Mutating a minibinder against a phage protein

The target is an HK97 gp10 family phage protein from Paenibacillus, possibly just one domain of it.

Target sequence: MSFRNGFKEYAEQMKRMTELVETETPTFVAQMGNRALAKTKKRTPVDQGLLRNGWRLSNVEREGDKWKVTLFNNTEYALYIEYGHRLVIGGKTKGRVKGRFMMTTSCKEVENEMPNHWMRFMRSLWKEAGSLD

Starting binder sequence: MAAVTISYSPGGDLDLAVRSSRGSAYFQRRIEDAQRRLEASRRRPSPKQRFLRRFWRVLKAFRRA

Modelled complex:
């Protein structure tokens, strides 16, 4: 058994790493989307089952040099609960119900957590790129 | 519909954009507030993000050599 040139092995690991990052970034984006989805569902009141079950995540799509995913809820009710609405009684506005911002807050938390998740994701890809020879 | 688009490329930040529907005039101020909340956390890249951006640029340059 012989050691190969350490520089040559390292250069090949870097090439494989670049390929893995390019091919696996959509997987990372899906992971961030799924984290935001789970957080949003957790923040949605339990007694609002229709609203809670209405949260969806799109497929990951390429847009320019980025990958994107969309967290959404198509129920009209979701807009009112997320962003708040007027309280109308007898045709008159009587006050306002504040928005819950379940989706917005969850996405902000994922953004704050992203650097740590990306570091771990990159570390795992680096190990994969270097696991042979 | 209520929606946020999450976008990312290596070497960048996770980009968040609130999406509005055609019926969103009623919610306009609240949607703008939501977008401001999302943007507030992106003002500076962290040391960790700067390291990852530099690492990615090195990888790309090395592959082309």
């Amino acid at each position: 058994m012989s050691f190969r040139n350490g520089f040559k092995e390292y250069a090949e690991q870097m090439k494989r790493m670049t390929e893995l990052v390019e091919t696996e970034t959509p997987t990372f984006v899906a992971q961030m989307g799924n984290r935001a989805l789970a957080k949003t569902k957790k923040r949605t009141p339990v007694d609002q089952g229709l609203l809670r079950n209405g949260w969806r995540l799109s497929n990951v799509e390429r847009e320019g040099d980025k990958w994107k995913v969309t967290l959404f809820n198509n129920t009209e009710y979701a807009l009112y609960i997320e962003y708040g609405h007027r309280l109308v009684i007898g045709g008159k506005t009587k006050g306002r119900v504040k928005g819950r911002f379940m989706m917005t807050t969850s996405c902000k938390e994922v953004e704050n957590e992203m650097p740590n998740h990306w570091m771990r994701f990159m570390r795992s890809l680096w190990k994969e790129a270097g696991s042979l020879d | 519909m209520a929606a946020v688009t999450i976008s990312y490329s290596p070497g960048g930040d996770l980009d968040l954009a609130v999406r509005s529907s055609r019926g969103s005039a009623y919610f306009q101020r609240r949607i703008e507030d939501a977008q401001r909340r999302l943007e507030a956390s992106r003002r500076r890249p962290s040391p960790k993000q700067r390291f990852l951006r530099r690492f990615w640029r090195v990888l790309k340059a090395f592959r082309r050599a």

Every structure and effect on binding below is a model's presumably reasonable guess, not a measurement.

The starting binder is the first template, the design to beat until a candidate improves on it. Its L38, in the first helix, rests against target T104, C107 and K108. What does L38E do?

Prediction: Computed binding drops sharply, and the model cannot place the binder with confidence. Although glutamate might pair with K108, the site probably needs leucine's nonpolar bulk.

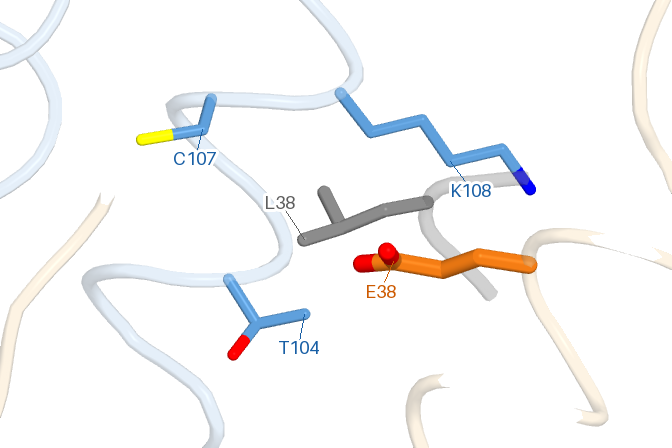
L38E, laid onto the template's pose near target T104, C107 and K108, with the old side chain gray, the new one orange and target residues blue. Throughout, dashed lines are the polar contacts of just the one model drawn; the text counts only contacts that most of the models share.

Binder Y8, on the first strand, contacts target F28, M114 and W118. P10, in the following loop, touches target V21, T25 and W118, and helical R37 meets target F101 and T104. How does Y8L+P10I+R37K fare?

Prediction: This candidate is far less likely to bind, by the model. L8 keeps the nonpolar neighbours but loses tyrosine's hydrogen bond to W118, I10 only grazes the target, and K37 finds no lasting partner. Any of these losses could be responsible.

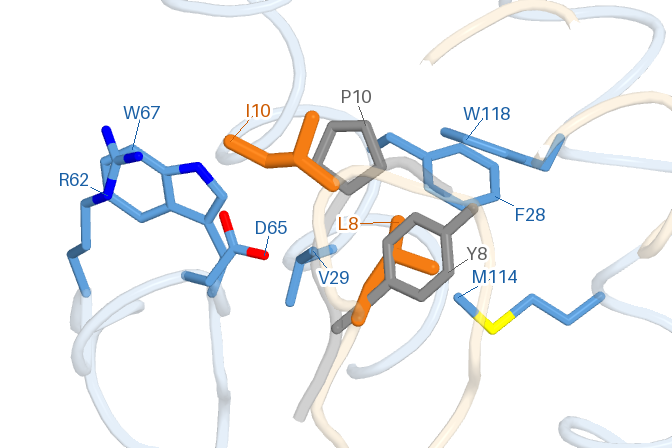
Y8L and P10I, with target F28, V29, W67, M114 and W118.

Binder A2 pairs its backbone with target N73 and sits against A78 and L79. In the binder's second helix, L52 leans on target W118 and M119. What follows from A2M+L52M?

Prediction: The pair is predicted to weaken binding. M2 reaches further, to target W55, E82, Y83 and M103, and M52 adds M122, but binder Y26 loses its hold on target H85 and R86. The longer, flexible side chains may disturb the fit elsewhere.

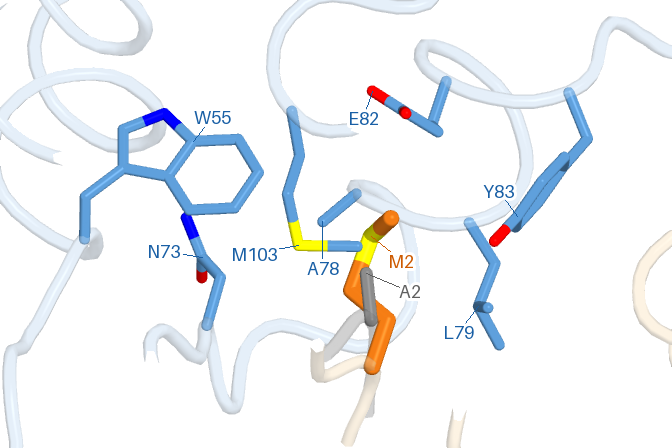
A2M, with target W55, N73, A78, L79, E82, Y83 and M103.

Binder I6, midway along the first strand, meets target V69 through both backbone hydrogen bonding and its side chain. Does I6L make a difference?

Prediction: The modelled interface improves, and this candidate becomes the template. L6 keeps the same contacts, while binder L14 shifts from target M32 to V110 and E111, and binder S41 gains a hydrogen bond to target K108. Leucine branches further from the backbone than isoleucine, which may let its surroundings settle better.

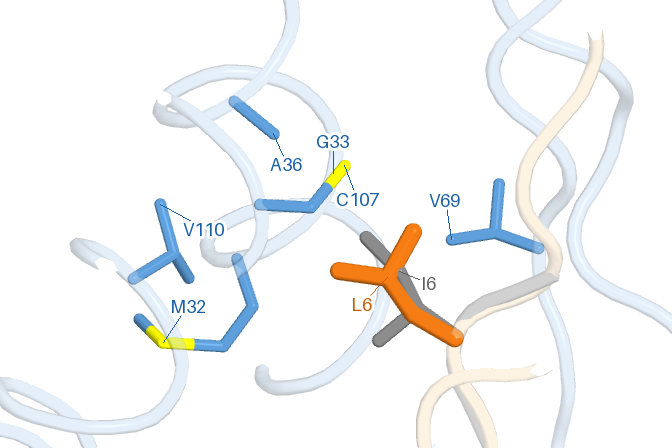
I6L, with target M32, A36, V69, C107 and V110.

Binder L52 still lies against target W118 and M119. What happens with L52F?

Prediction: Computed binding goes down. The ring keeps W118 and reaches M122 but gives up M119, so a flat aromatic may fit this stretch of helix less well than leucine.

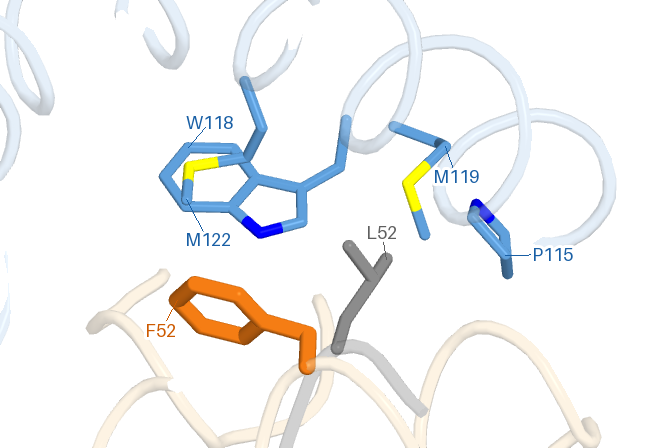
L52F, with target P115, W118, M119 and M122.

On the binder's first strand, S7 only brushes target K66, W67 and K68, while Y8 lies among F28, M114 and W118, hydrogen bonding to the last. What is the effect of S7Y+Y8F?

Prediction: The candidate is more likely to bind, by the model, and both mutations join L6 in the template. Y7 lies against target K68. F8 gives up the hydroxyl's hydrogen bond but adds target T25 and V29. A plain ring plausibly suits this mostly nonpolar pocket, though neither mutation is tested alone.

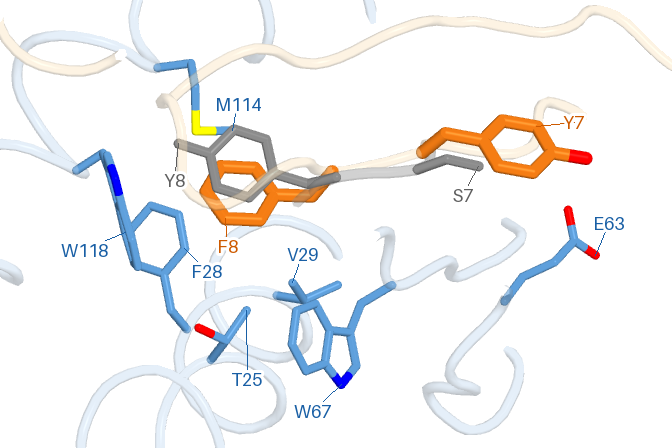
S7Y and Y8F, with target T25, F28, V29, W67, M114 and W118.

Binder Y26, in a loop, now touches target H85 and hydrogen bonds to R96 and the backbone of G84. What comes of Y26E?

Prediction: Computed binding is essentially unchanged, and the template keeps Y26. E26 makes only glancing contact with target H85 and R86, suggesting that tyrosine's contacts here are worth little in this template.

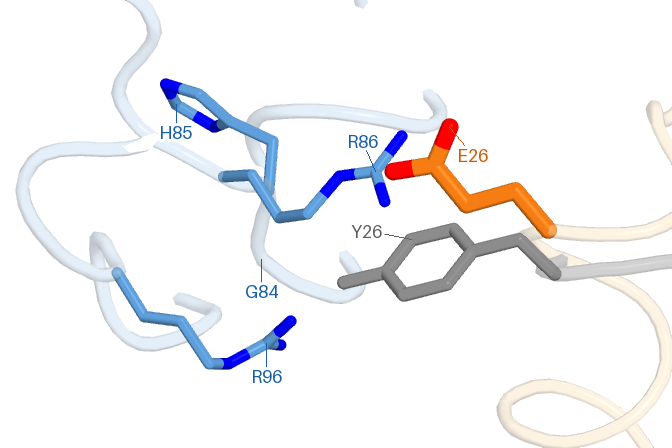
Y26E, with target G84, H85, R86 and R96.

Binder L6 sits against target V69, and the binder's loop residue R43 touches target N112. How does the model respond to L6D+R43N?

Prediction: The modelled interface deteriorates severely, leaving no reliable placement for the binder. Aspartate is a poor strand former and costly to bury beside a valine, so L6D is the likelier cause, although R43N may contribute.

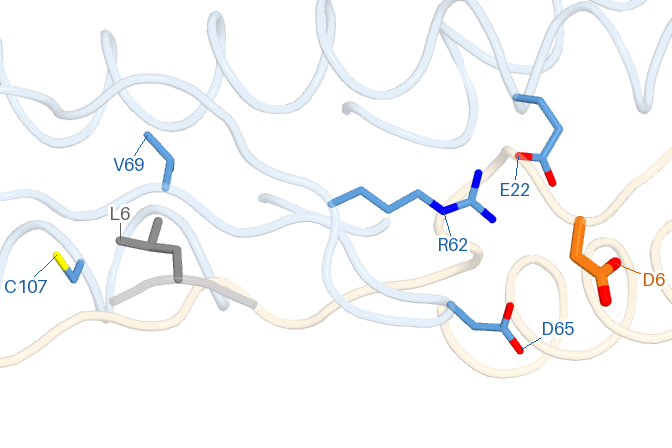
L6D, laid onto the template's pose, with target V69 and C107 among the residues drawn.

Binder P10 contacts target V21 and W67, and its backbone hydrogen bonds to W118. Binder L59, in the second helix, lies against target M14 and M17 and hydrogen bonds through backbone to T18. What about P10M+L59R?

Prediction: Computed binding falls steeply. M10 loses W67, and R59 retains only M14. The loop may miss proline's rigidity, and arginine's charge seems ill suited to a methionine patch, but the two effects cannot be separated.

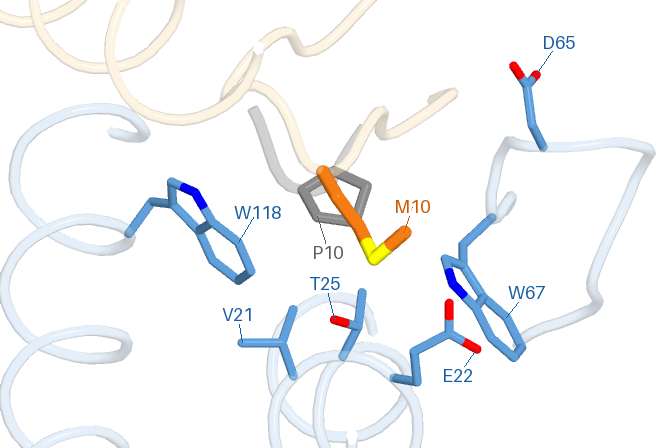
P10M, with target V21, E22, T25, D65, W67 and W118.

Binder F8 fills the pocket of target T25, F28, V29, M114 and W118. In the binder's helices, R30 touches target Y83 and lies near the like-charged R96, and W56 touches target V21. Where does F8V+R30D+W56Y lead?

Prediction: These mutations are predicted to weaken binding greatly. D30 forms a salt bridge with R96, but V8 no longer reaches T25 or F28, and Y56 hardly meets V21. Lost nonpolar packing probably outweighs any benefit from the charge pair.

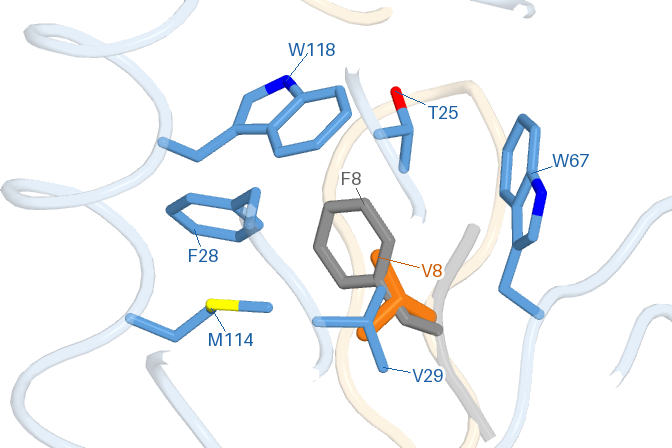
F8V, with target T25, F28, V29, W67, M114 and W118.

In the current template, binder L38 contacts target T104 and K108. What does the uncharged substitution L38Q do?

Prediction: The candidate is much less likely to bind, by the model. Q38 leaves T104 and only skims target K108 and E111. Since glutamate and glutamine both fare badly, the problem is probably the loss of leucine's nonpolar shape, more than charge.

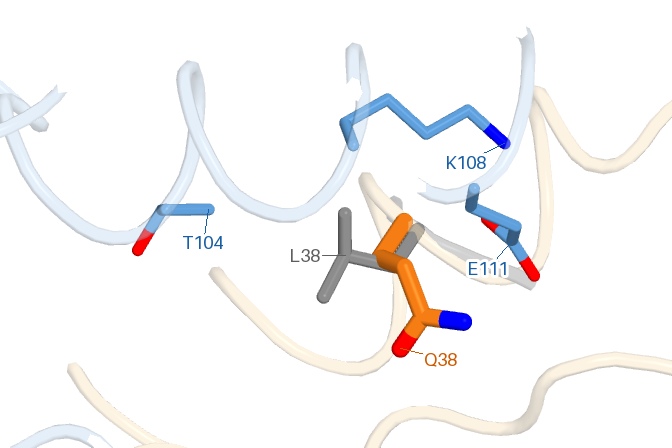
L38Q, with target T104, K108 and E111.

Binder V4 pairs its backbone with target L71 and points its side chain at M103 and C107. How does V4M compare?

Prediction: The modelled interface is about as good as before, so V4 stays. M4 keeps those contacts and adds target T104. The site seems to accept a longer nonpolar side chain without rewarding it.

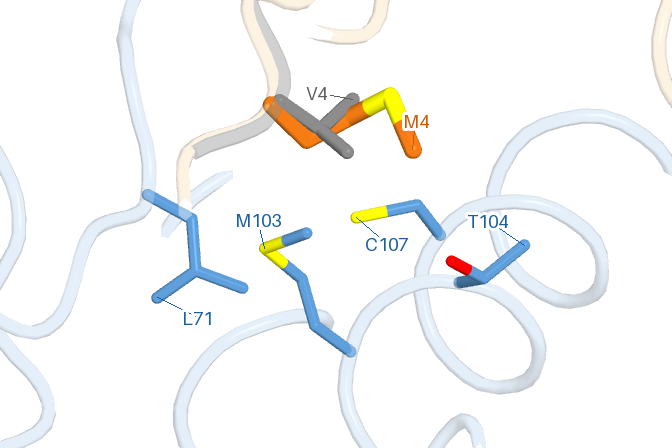
V4M, with target L71, M103, T104 and C107.

Binder L6 touches target V69, and F8 occupies the pocket around target F28 and W118. What if L6I+F8Y restores both starting residues while Y7 remains?

Prediction: Computed binding goes down a long way. I6 still meets V69, but Y8 loses T25 and does not regain its hydrogen bond to W118. Binder P10 also loses target W67 and W118, and binder L14 loses target V110. This fits the earlier preference for leucine at position 6 and suggests, without isolating it, that F8 helps too.

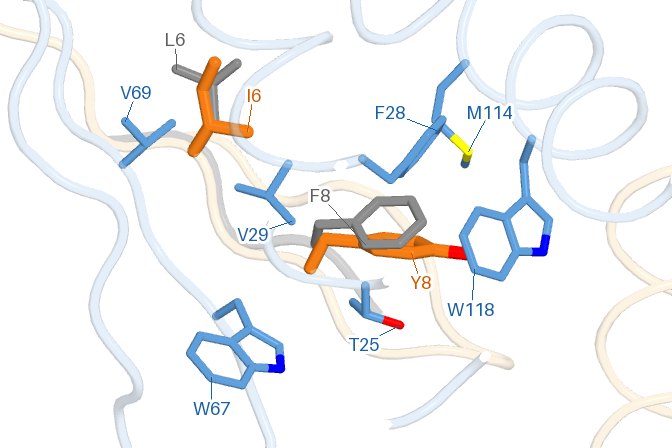
L6I and F8Y, with target T25, F28, V29, W67, V69, M114 and W118.

Binder P10 lies by target V21 and W67, with its backbone bonded to W118. What is the result of P10N?

Prediction: The modelled interface deteriorates. N10 keeps V21 and hydrogen bonds to target T25, but loses W67 and W118. Proline may hold the loop in a shape that isoleucine, methionine and asparagine do not, though only asparagine is tested alone.

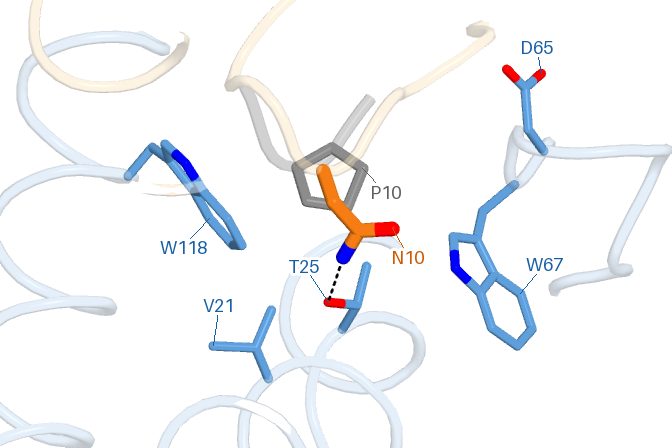
P10N, with target V21, T25, D65, W67 and W118.

Binder A3, near the start of the first strand, touches target F72. What does A3I bring?

Prediction: It is predicted to weaken binding. I3 comes near target T70, L71, F72, Y83 and M103 without settling against any of them. The branched side chain may be awkward where a methyl group suffices.

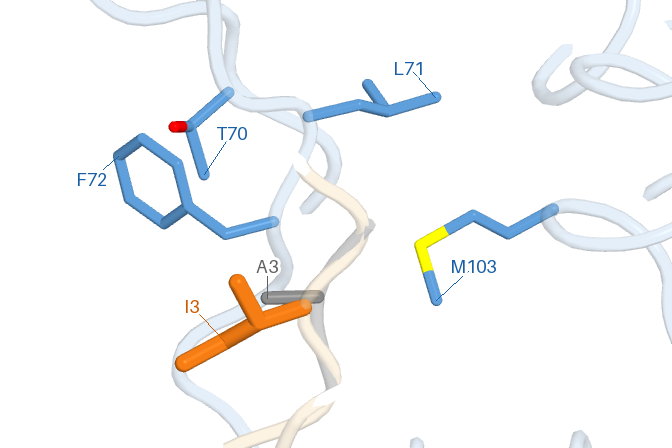
A3I, with target T70, L71, F72 and M103.

Binder L6 lies against target V69 within the strand pairing. How does the larger ring of L6Y fare?

Prediction: By the model, this candidate is far less likely to bind. Y6 adds contacts with target A36, C107 and V110 and hydrogen bonds to the C107 backbone, while binder L14 loses V110. The ring probably crowds the site and displaces its neighbours.

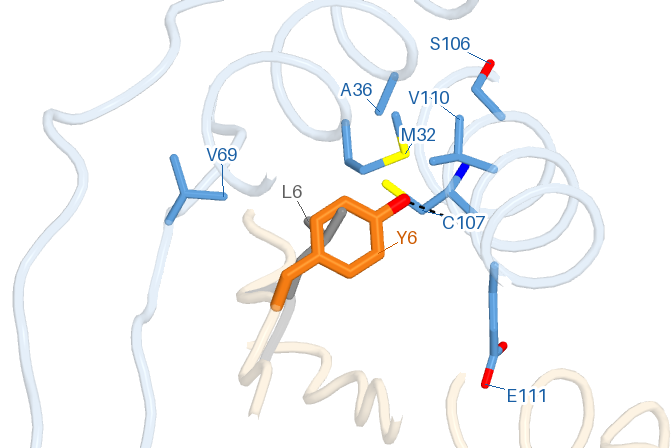
L6Y, with target M32, A36, V69, C107 and V110.

With binder L6 still beside target V69, what does L6E do?

Prediction: Computed binding drops markedly. E6 preserves the backbone pairing but loses side-chain contact with V69, and binder S41 loses its hydrogen bonds to target K108. As with aspartate, a carboxylate likely suits these nonpolar surroundings poorly.

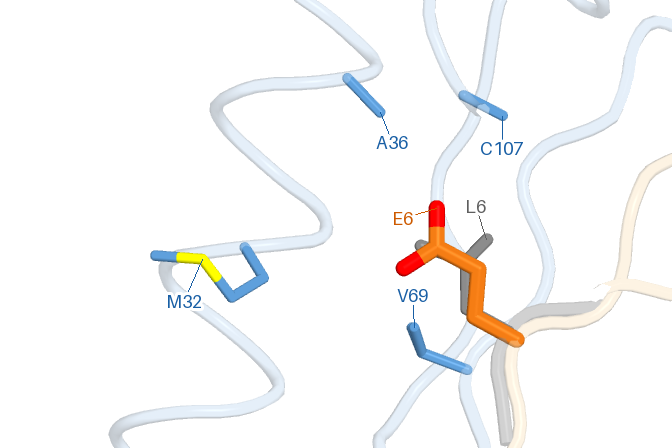
L6E, with target M32, A36, V69 and C107.

Binder V4 contacts target M103 and C107. L14, on the binder's second strand, touches target V110, E111 and M114, and the binder's loop residue F27 covers target L79, Y80 and Y83. What is the outcome of V4A+L14T+F27P?

Prediction: The combination is predicted to strengthen binding and becomes the template. A4 keeps valine's contacts. T14 hydrogen bonds to E111 and touches M114 and P115. P27 makes no lasting contact, but binder Y26 now covers the patch F27 has left. The new hydrogen bond or a reshaped loop could explain the gain, and no mutation can be credited alone.

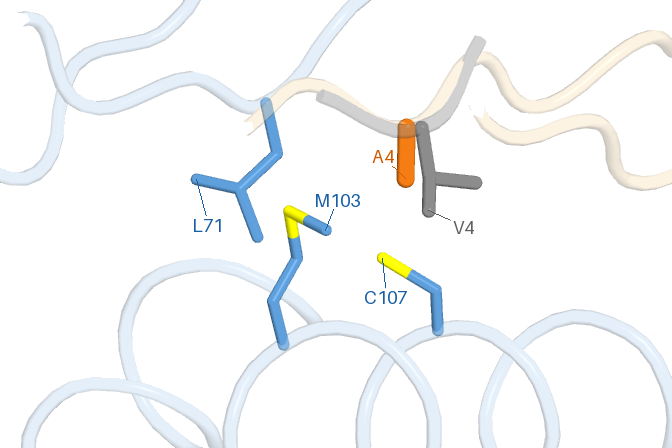
V4A, with target L71, M103 and C107.

Binder S21, in a loop, has no regular target partner. Y26 rests on target L79, Y80 and Y83 and hydrogen bonds to the backbone of Y83 and G84. What does S21Y+Y26V do?

Prediction: Computed binding goes down, and the template stands. Y21 finds no partner either, while V26 keeps L79 and Y80 but loses Y83 and the hydrogen bonds. Y26 may matter more with F27 gone than it did when glutamate was tolerated, though S21Y could share the cost.

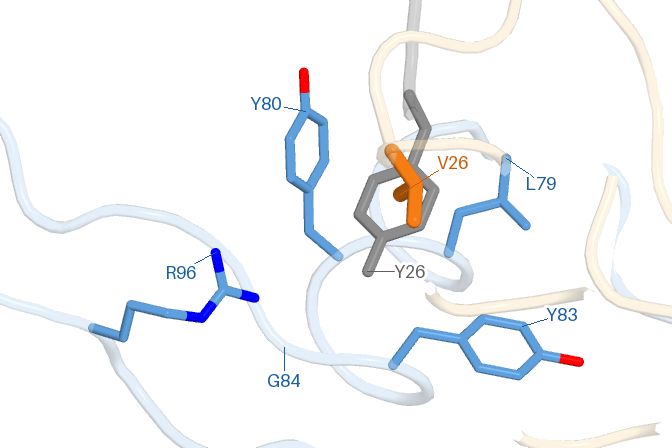
Y26V, with target L79, Y80, Y83, G84 and R96.

The best design overall carries V4A+I6L+S7Y+Y8F+L14T+F27P. By the model it is far more likely to bind than the starting binder, and its interface is predicted with confidence.

Final binder sequence: MAAATLYFSPGGDTDLAVRSSRGSAYPQRRIEDAQRRLEASRRRPSPKQRFLRRFWRVLKAFRRA

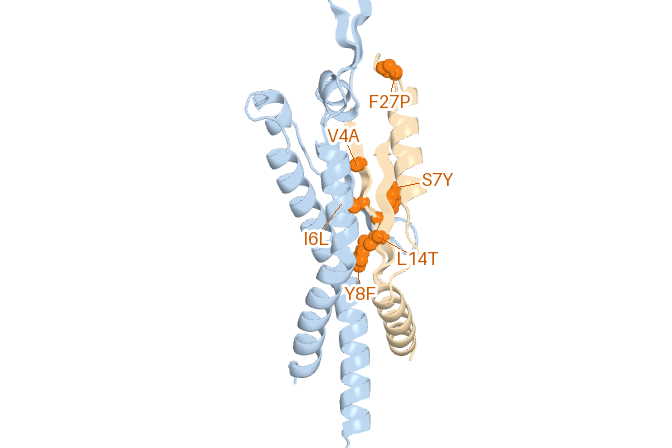
The final complex, with the target pale blue, the binder pale orange and the side chains that differ from the start as orange spheres.

For this target, the predictions favor a binder strand that pairs through positions 2, 4, 6 and 8 with target N73, L71, V69 and W67. Position 6 does best with leucine, ahead of isoleucine and far ahead of tyrosine or an acid. Position 8 appears to suit phenylalanine in the pocket around target F28 and W118, with tyrosine at 7 beside target K68 and proline at 10. Alanine serves well at 2 and 3, and position 4 accepts nonpolar side chains of several sizes.

Beyond the strand, the favored design has threonine at 14 to hydrogen bond with target E111, and tyrosine at 26, next to proline, over target L79, Y80 and Y83. Its second helix lays L52, F55, W56, L59 and F62 along nonpolar target residues including M14, V21, W118, M119 and M122, and leucine beats phenylalanine at 52. Leucine is also the safer choice at 38, where polar replacements fare badly in earlier templates, although it makes no steady contact in the final model. The predictions argue against putting charge into nonpolar sites, shrinking the aromatic at position 8, and adding bulk merely to touch more of the target.